An exposed strand edge flanked by a helix poses a mixed chemical problem: the strand's backbone needs hydrogen-bond partners, while the neighboring side chains need a surface of matching shape and polarity. Such a site was examined on the peptidase M12B domain of mouse disintegrin and metalloproteinase domain-containing protein 29 (ADAM29). None of these binders was made or assayed; all structures and outcomes were computed.

Target sequence: KIVELVVVVDKTLYDHYGNYTVMLSDLYSVINIVDTIYEVIGIKILLVGVEVWNKKNLIVIDDVSKSLRLYCRWKASNFLHRLKHDVSHLFIYRHLRGLSGIGSTGGICDPKRSCAVVTFIDRTLNLRAIGVAHHLGHNLGMKHDEDICKCSYSKCIMHMDSPPIPKFSNCSYNYFWSYTVKNTRCLMENMY

Starting 64-residue minibinder: EVIVPVKFNGVEVLIIVDNDDPEELIQRVIRQTKALYDPNNSDRRDLLRSLQEQLVVARARKAQ

Backbone model:
């Protein structure tokens, strides 16, 4: 199964990178790690497009929930018809009160909800990738891990607290499987 | 806005930027790529090849 991902780089993250080639190099590295994480559940992640808000943001970035709603609305109105993709993530460079971002849970089968906002600020390459994988997991129907969820002696990708390890828990597999059963038509048509 | 297709590790990635001059954008990314990567780096070679192809297209379009 293939998930075609489009990334939007907001003004703050573009300014952090300083140039397009540094930006592309970092984005490729992040997405490659995300793809490696998802390989164990049989999903390939392809970066198929990058939009850059190099002059100003096209939505207001505010609290996490409002930012997600505005981004999903912007994406549905302005972007969905310009570039074929399964999911769109907005990457920013701002503090989100300790959160790595926010993603629409189970949204990947609804073009209006196939979205997330993820921040890269104060995070290493690996932590950026874990944040992206976490919110993509939400898009694919995964909920946060509970106390009984295991992937080792550490916190897994879908744990609320950082730092997680780059592995899915048994709970994440179960959430994703349940999502695929309920959304067979979408996943057969959109992710082949 | 400007749409520039590039190949990066064998995958076509579309770069969408709010810029009215595709030739200027492509030339800028070429310079940035040369500054970032060592001459023998395979990513440099692949990215430059794609950018040079797009530069030729952009120049041909201007000549029309």
């Amino acid at each position: 199964k293939i998930v075609e991902l489009v990334v939007v780089v907001d003004k703050t993250l573009y300014d952090h990178y300083g140039n397009y080639t540094v930006m592309l190099s970092d984005l490729y590295s992040v997405i490659n790690i995300v793809d490696t994480i998802y390989e164990v559940i049989g999903i390939k992640i392809l970066l198929v497009g990058v939009e850059v808000w190099n002059k100003k943001n096209l939505i207001v970035i505010d609290d996490v929930s409002k930012s997600l709603r505005l981004y999903c609305r912007w994406k549905a109105s302005n972007f969905l018809h310009r570039l074929k993709h399964d999911v769109s993530h907005l990457f920013i460079y701002r503090h989100l009160r300790g959160l790595s971002g926010i993603g629409s849970t189970g949204g990947i089968c609804d073009p209006k909800r196939s979205c997330a906002v993820v921040t890269f600020i104060d995070r290493t390459l690996n932590l950026r990738a874990i944040g992206v994988a976490h919110h993509l997991g939400h898009n694919l129907g995964m909920k946060h891990d509970e106390d009984i969820c295991k992937c080792s002696y550490s916190k897994c990708i879908m744990h609320m607290d950082s730092p997680p390890i780059p592995k899915f828990s048994n709970c994440s597999y179960n959430y994703f499987w349940s999502y695929t059963v309920k959304n067979t038509r979408c996943l057969m048509e959109n992710m082949y | 806005e400007v749409i520039v297709p590039v190949k990066f590790n064998g995958v076509e990635v579309l770069i969408i930027v709010d810029n009215d001059d595709p030739e200027e954008l492509i030339q800028r990314v070429i310079r940035q790529t040369k500054a970032l990567y060592d001459p023998n780096n395979s990513d440099r070679r692949d990215l430059l090849r794609s950018l040079q192809e797009q530069l030729v297209v952009a120049r041909a379009r201007k000549a029309q």

In the starting model, the binder's second strand paired through L14 and I16 with the backbone of target V48, V50 and V52, and its first helix lay against target N19 to V22. Each candidate was derived from, and compared with, the running best, initially this design.

## Candidate 1: position 43

The edit D to F at position 43, in the binder's second helix, was predicted to strengthen binding greatly. The aspartate had no lasting contact with the target, whereas the phenylalanine lay against target L24, S25 and Y28. A nonpolar ring probably suited this largely hydrophobic helix face better than a carboxylate, although contacts elsewhere also shifted. This candidate became the running best.

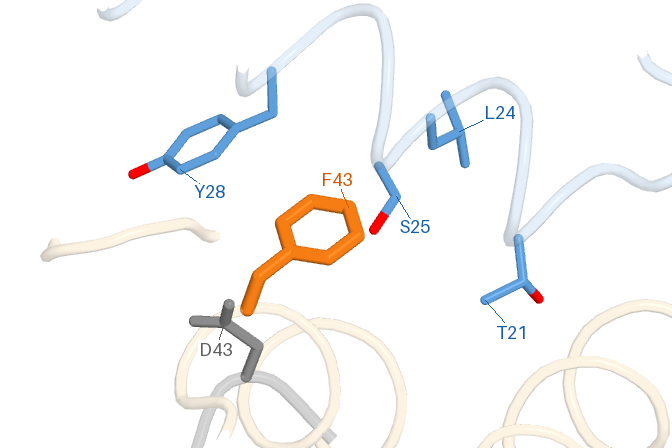
D to F at binder position 43, with the old side chain in gray, the new one in orange and target T21, L24, S25 and Y28 in blue. Throughout, dashed lines are the polar contacts of just the one model drawn; the text goes by what most predictions agree on, which may be fewer bonds.

## Candidate 2: position 29

With V to A at position 29, in the first helix, computed binding went down sharply. Valine had rested on target Y20; alanine lost that contact and only grazed target T21. A methyl group was apparently too short to cover the tyrosine ring. Valine was retained.

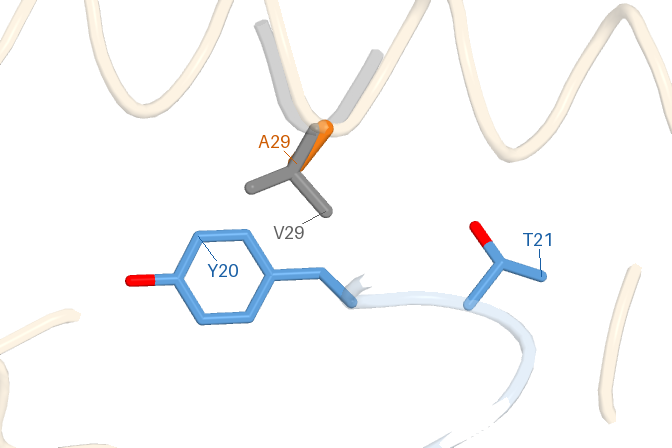
V to A at binder position 29, beside target Y20 and T21.

## Candidate 3: position 14

Changing L to I at position 14, in the second strand, left computed binding essentially unchanged. Both residues formed backbone hydrogen bonds with target V48 and V50 and touched target L83. Strand pairing uses main-chain atoms, which may explain why either isomer served. The edit was not kept.

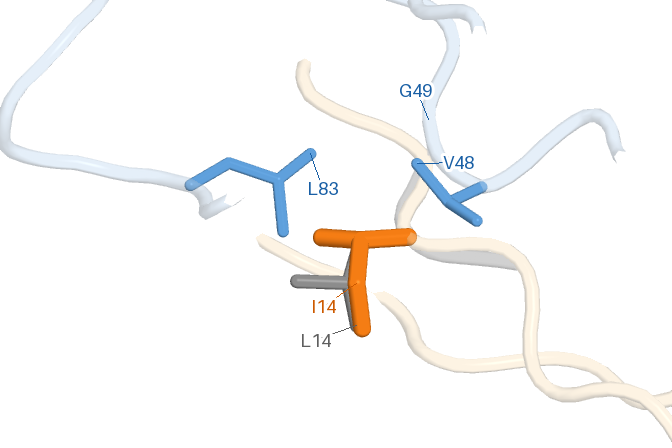
L to I at binder position 14, with target V48, G49 and L83.

## Candidate 4: position 25

The modelled interface improved with L to F at position 25, in the first helix. Target Y20 remained the partner, and binder L47 gained a contact with target T21. The broad aromatic side chain plausibly fitted the tyrosine better than leucine had. The design carrying F25 and F43 became the running best.

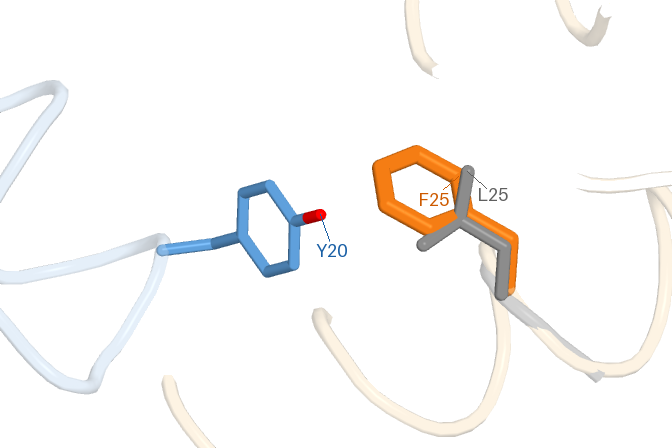
L to F at binder position 25, next to target Y20.

## Candidate 5: position 36

The edit L to S at position 36, in the first helix, was computed to be neutral. Leucine had leaned on target T21, while the small, polar serine made no persistent contact. That packing therefore seemed to contribute little. The running best kept L36.

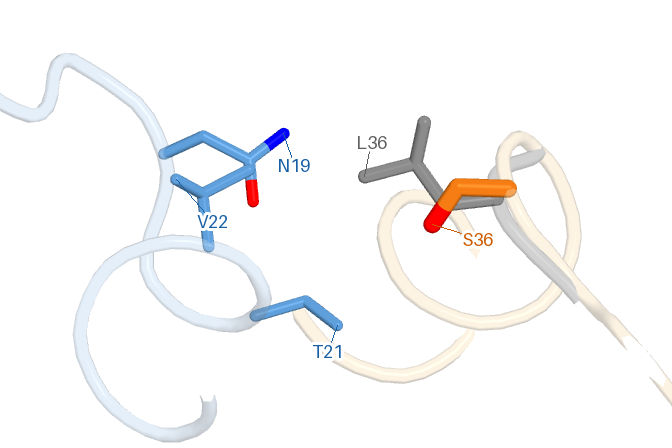
L to S at binder position 36, with target N19, T21 and V22.

## Candidate 6: positions 28 and 43

Together, R to M at position 28 and F to M at position 43 made little difference to predicted binding. In the first helix, M28 settled against target Y20, which arginine had only brushed. M43 kept target S25 and Y28 but lost L24, now contacted by binder I15, and binder R44 gained packing on target T21 and a hydrogen bond to target S25. Methionine may have been an adequate nonpolar substitute, or gains and losses may have cancelled. Neither edit was kept.

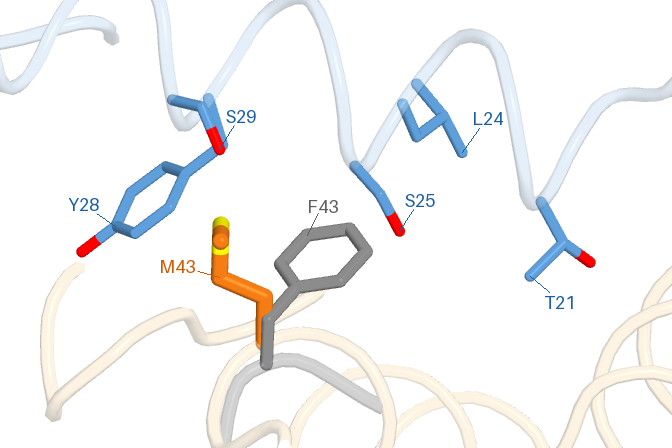
F to M at binder position 43, with target T21, L24, S25, Y28 and S29.

## Candidate 7: position 33

The modelled interface deteriorated markedly with T to Q at position 33, in the first helix. Glutamine preserved the backbone hydrogen bond and packing with target T21, but not threonine's side-chain hydrogen bond to it. Contacts of binder I16 with target F79 and binder L47 with target T21 also disappeared. The longer amide probably could not reproduce the short-range geometry of the hydroxyl. T33 stayed.

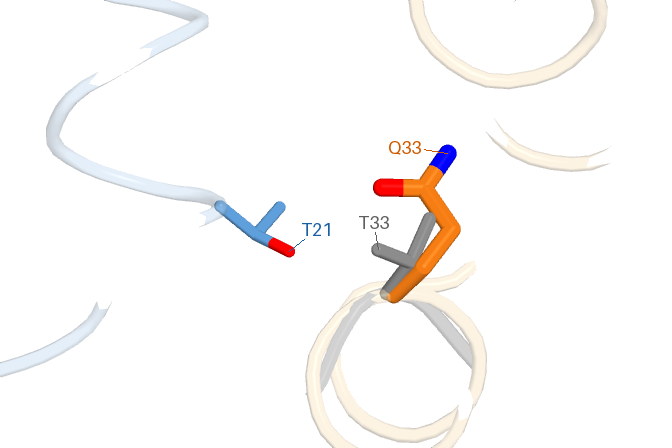
T to Q at binder position 33, facing target T21.

## Candidate 8: position 28

Computed binding held steady with R to I at position 28. Isoleucine turned a marginal contact with target Y20 into firmer packing, but binder V17 lost its contact with that tyrosine, and binder L47 left target T21. One nonpolar contact may simply have replaced others. The edit was not carried forward.

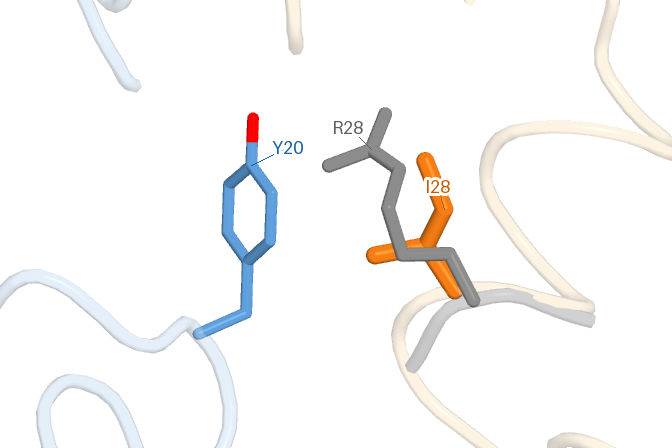
R to I at binder position 28, near target Y20.

## Candidate 9: position 29

The edit V to I at position 29 was computed to be unfavorable. Both side chains met target Y20. Binder L47 lost target T21, but the same loss had been tolerated in candidate 8, so the contacts did not explain the decline. Taken with the alanine result, it suggested a space closely fitted to valine, which was retained.

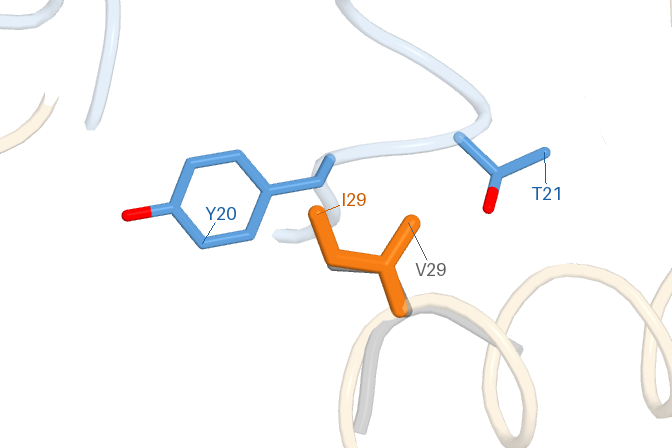
V to I at binder position 29, with target Y20 and T21.

## Candidate 10: position 13

Changing V to R at position 13, in the second strand, was predicted to weaken binding. Valine had covered target L47, V48 and G49. Arginine hydrogen-bonded to the backbone of target L47 but packed only against V48, while binder I15 lost target V50 and binder L47 lost target T21. The new bond apparently did not make up for losing a compact, strand-favoring hydrophobic residue. The running best was unchanged.

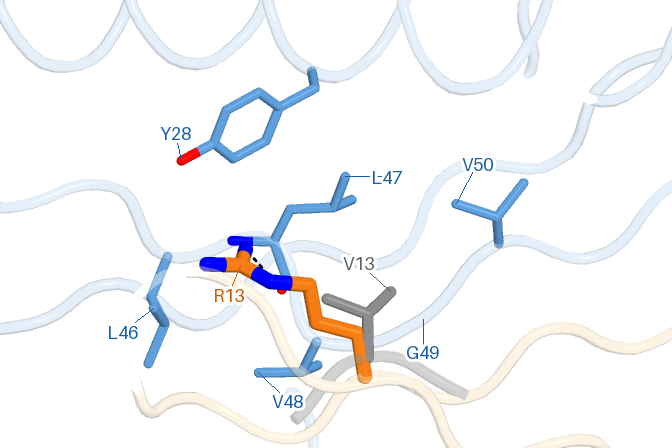
V to R at binder position 13, alongside target Y28 and L46 through V50.

## Candidate 11: position 28

No appreciable change in computed binding followed R to K at position 28. Lysine conserved the positive charge and lay against target Y20 more fully than arginine. As with isoleucine, closer contact from this position brought no predicted benefit, and R28 remained.

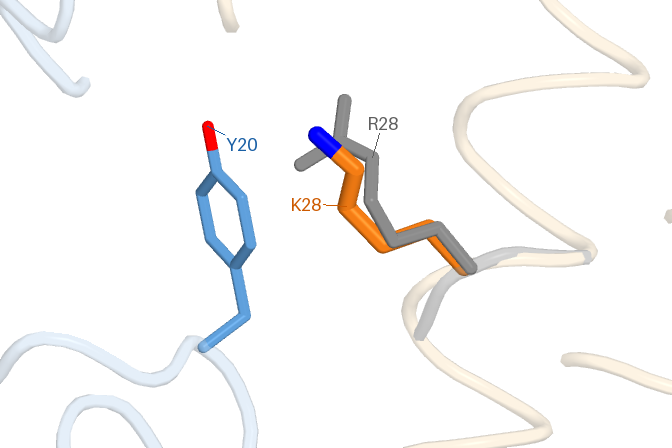
R to K at binder position 28, beside target Y20.

## Candidate 12: positions 8 and 44

When F to I at position 8 was combined with R to L at position 44, computed binding went up. In the first strand, I8 contacted target Y28 as phenylalanine had. In the second helix, R44 had skimmed target T21 and S25, and L44 skimmed only T21. Binder I15 shifted from target V50 to L24, and binder L47 lost target T21. These small rearrangements offered no clear explanation, and neither edit was examined alone. Both entered the running best.

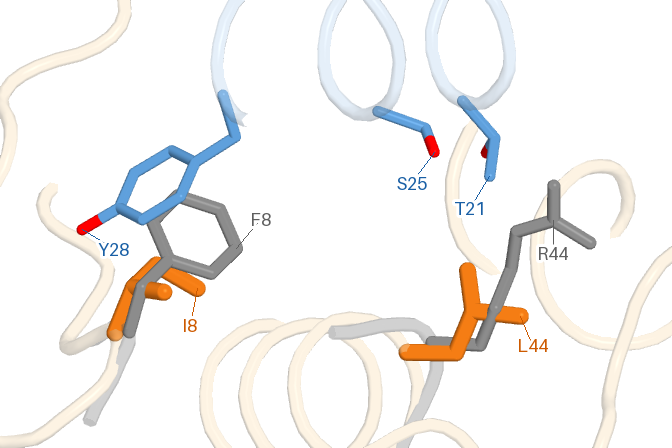
F to I at binder position 8 and R to L at position 44, with target T21, S25 and Y28.

## Candidate 13: positions 36 and 43

The pairing of L to F at position 36 with F to D at position 43 was computed to be strongly unfavorable. F36 contacted target V22 instead of T21. D43 touched target Y28, as binder N9 now did, but no longer covered target L24 or S25. Returning a charge to this patch was the likely main cost, given candidate 1, although a contribution from F36 could not be excluded. Both edits were discarded.

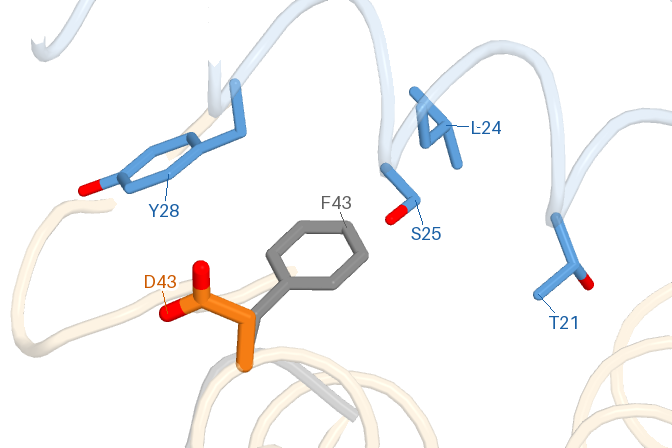
F to D at binder position 43, with target T21, L24, S25 and Y28.

## Candidate 14: position 14

Applied to the updated running best, L to I at position 14 again had a negligible predicted effect. The main-chain bonds to target V48 and V50 and the contact with target L83 all persisted, consistent with candidate 3. Leucine was kept.

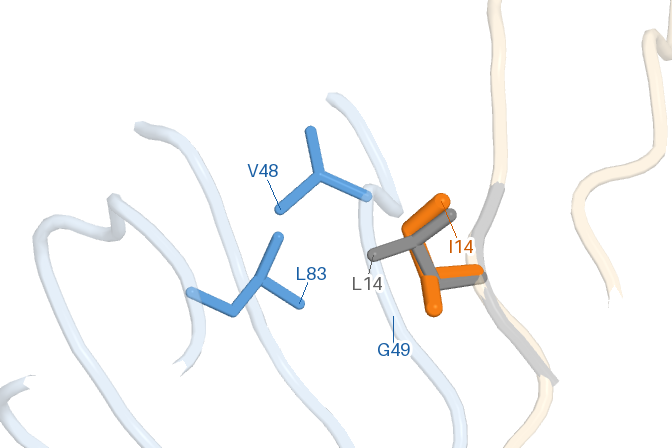
L to I at binder position 14, adjacent to target V48, G49 and L83.

## Candidate 15: positions 14 and 43

With L to R at position 14 and F to I at position 43, the modelled interface was about as favorable as before. R14 maintained both the strand pairing and the contact with target L83, as its long aliphatic stem would permit. I43 reached target Y28 but not L24 or S25. Aspartate had shown the same reduced footprint in candidate 13, hinting that nonpolar character mattered more than reach, though the accompanying edits clouded the comparison. Neither edit was adopted.

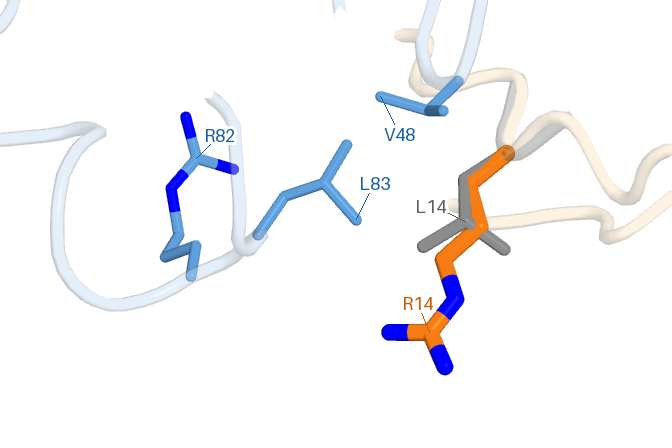
L to R at binder position 14, with target V48, R82 and L83.

## Candidate 16: position 1

The edit E to Y at position 1, at the binder's N-terminus, left predicted binding much the same. The salt bridge to target R82 was lost, tyrosine made only glancing contact with target E51 and L58, and binder I15 regained target V50. Ion pairs on flexible termini often contribute little because water competes for both charges, which may have applied here. E1 was retained.

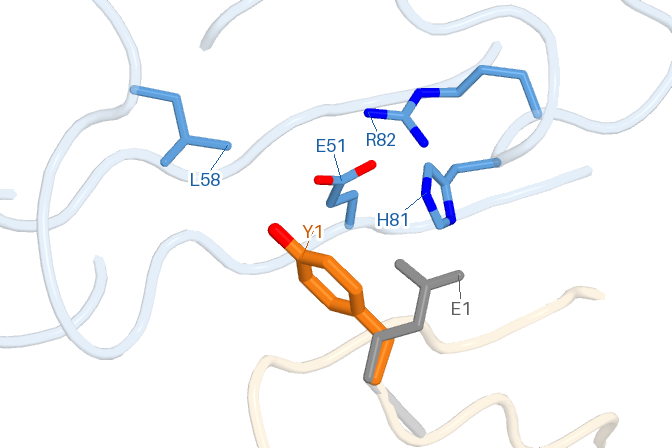
E to Y at binder position 1, near target E51, L58, H81 and R82.

## Candidate 17: position 1

Changing E to D at position 1 was neutral for computed binding. The shorter acid still formed the salt bridge with target R82, so the local chemistry was conserved. The edit was not carried forward.

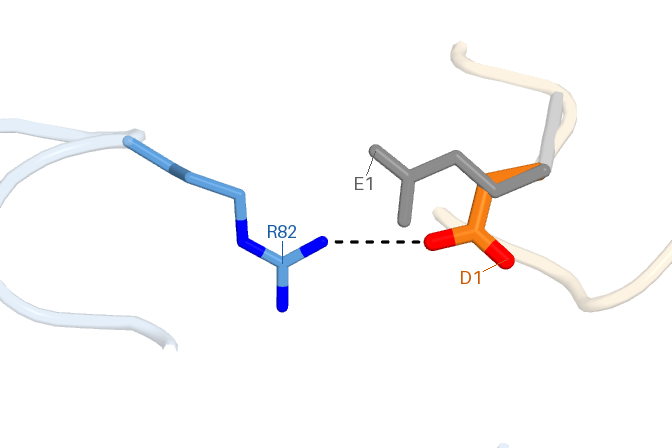
E to D at binder position 1, opposite target R82.

## Final design and preferences of the site

The best design overall was candidate 12, which differed from the start by F to I at position 8, L to F at position 25, D to F at position 43 and R to L at position 44. Its interface was modelled with confidence, and its predicted binding was far stronger than that of the starting design.

Final sequence: EVIVPVKINGVEVLIIVDNDDPEEFIQRVIRQTKALYDPNNSFLRDLLRSLQEQLVVARARKAQ

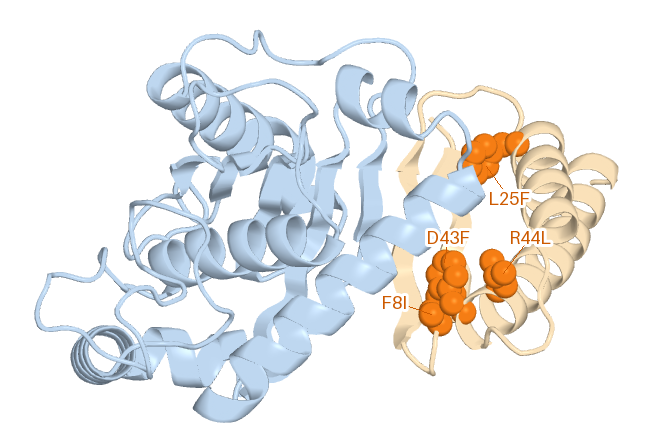
The final complex, with the target in pale blue, the binder in pale orange and the side chains that differ from the start as orange spheres.

Along the target strand from V48 to V52, the favored models kept backbone pairing through binder positions 14 and 16. Position 14 tolerated different side chains, whereas the predictions preferred compact valine to arginine at position 13, against target L47 to G49.

Around target Y20 and T21, the predictions favored an aromatic ring at binder position 25, valine at 29 and the hydrogen-bonding hydroxyl of threonine at 33. Over target L24, S25 and Y28, they favored a hydrophobic residue at binder position 43: phenylalanine had the clearest support, while methionine and isoleucine were tolerated in combined edits. Binder I8 and L44 were favored as a pair, and single edits at positions 1, 28 and 36 mattered little. The features to avoid, by these predictions, were aspartate at 43, a smaller or larger side chain than valine at 29, glutamine at 33 and arginine at 13.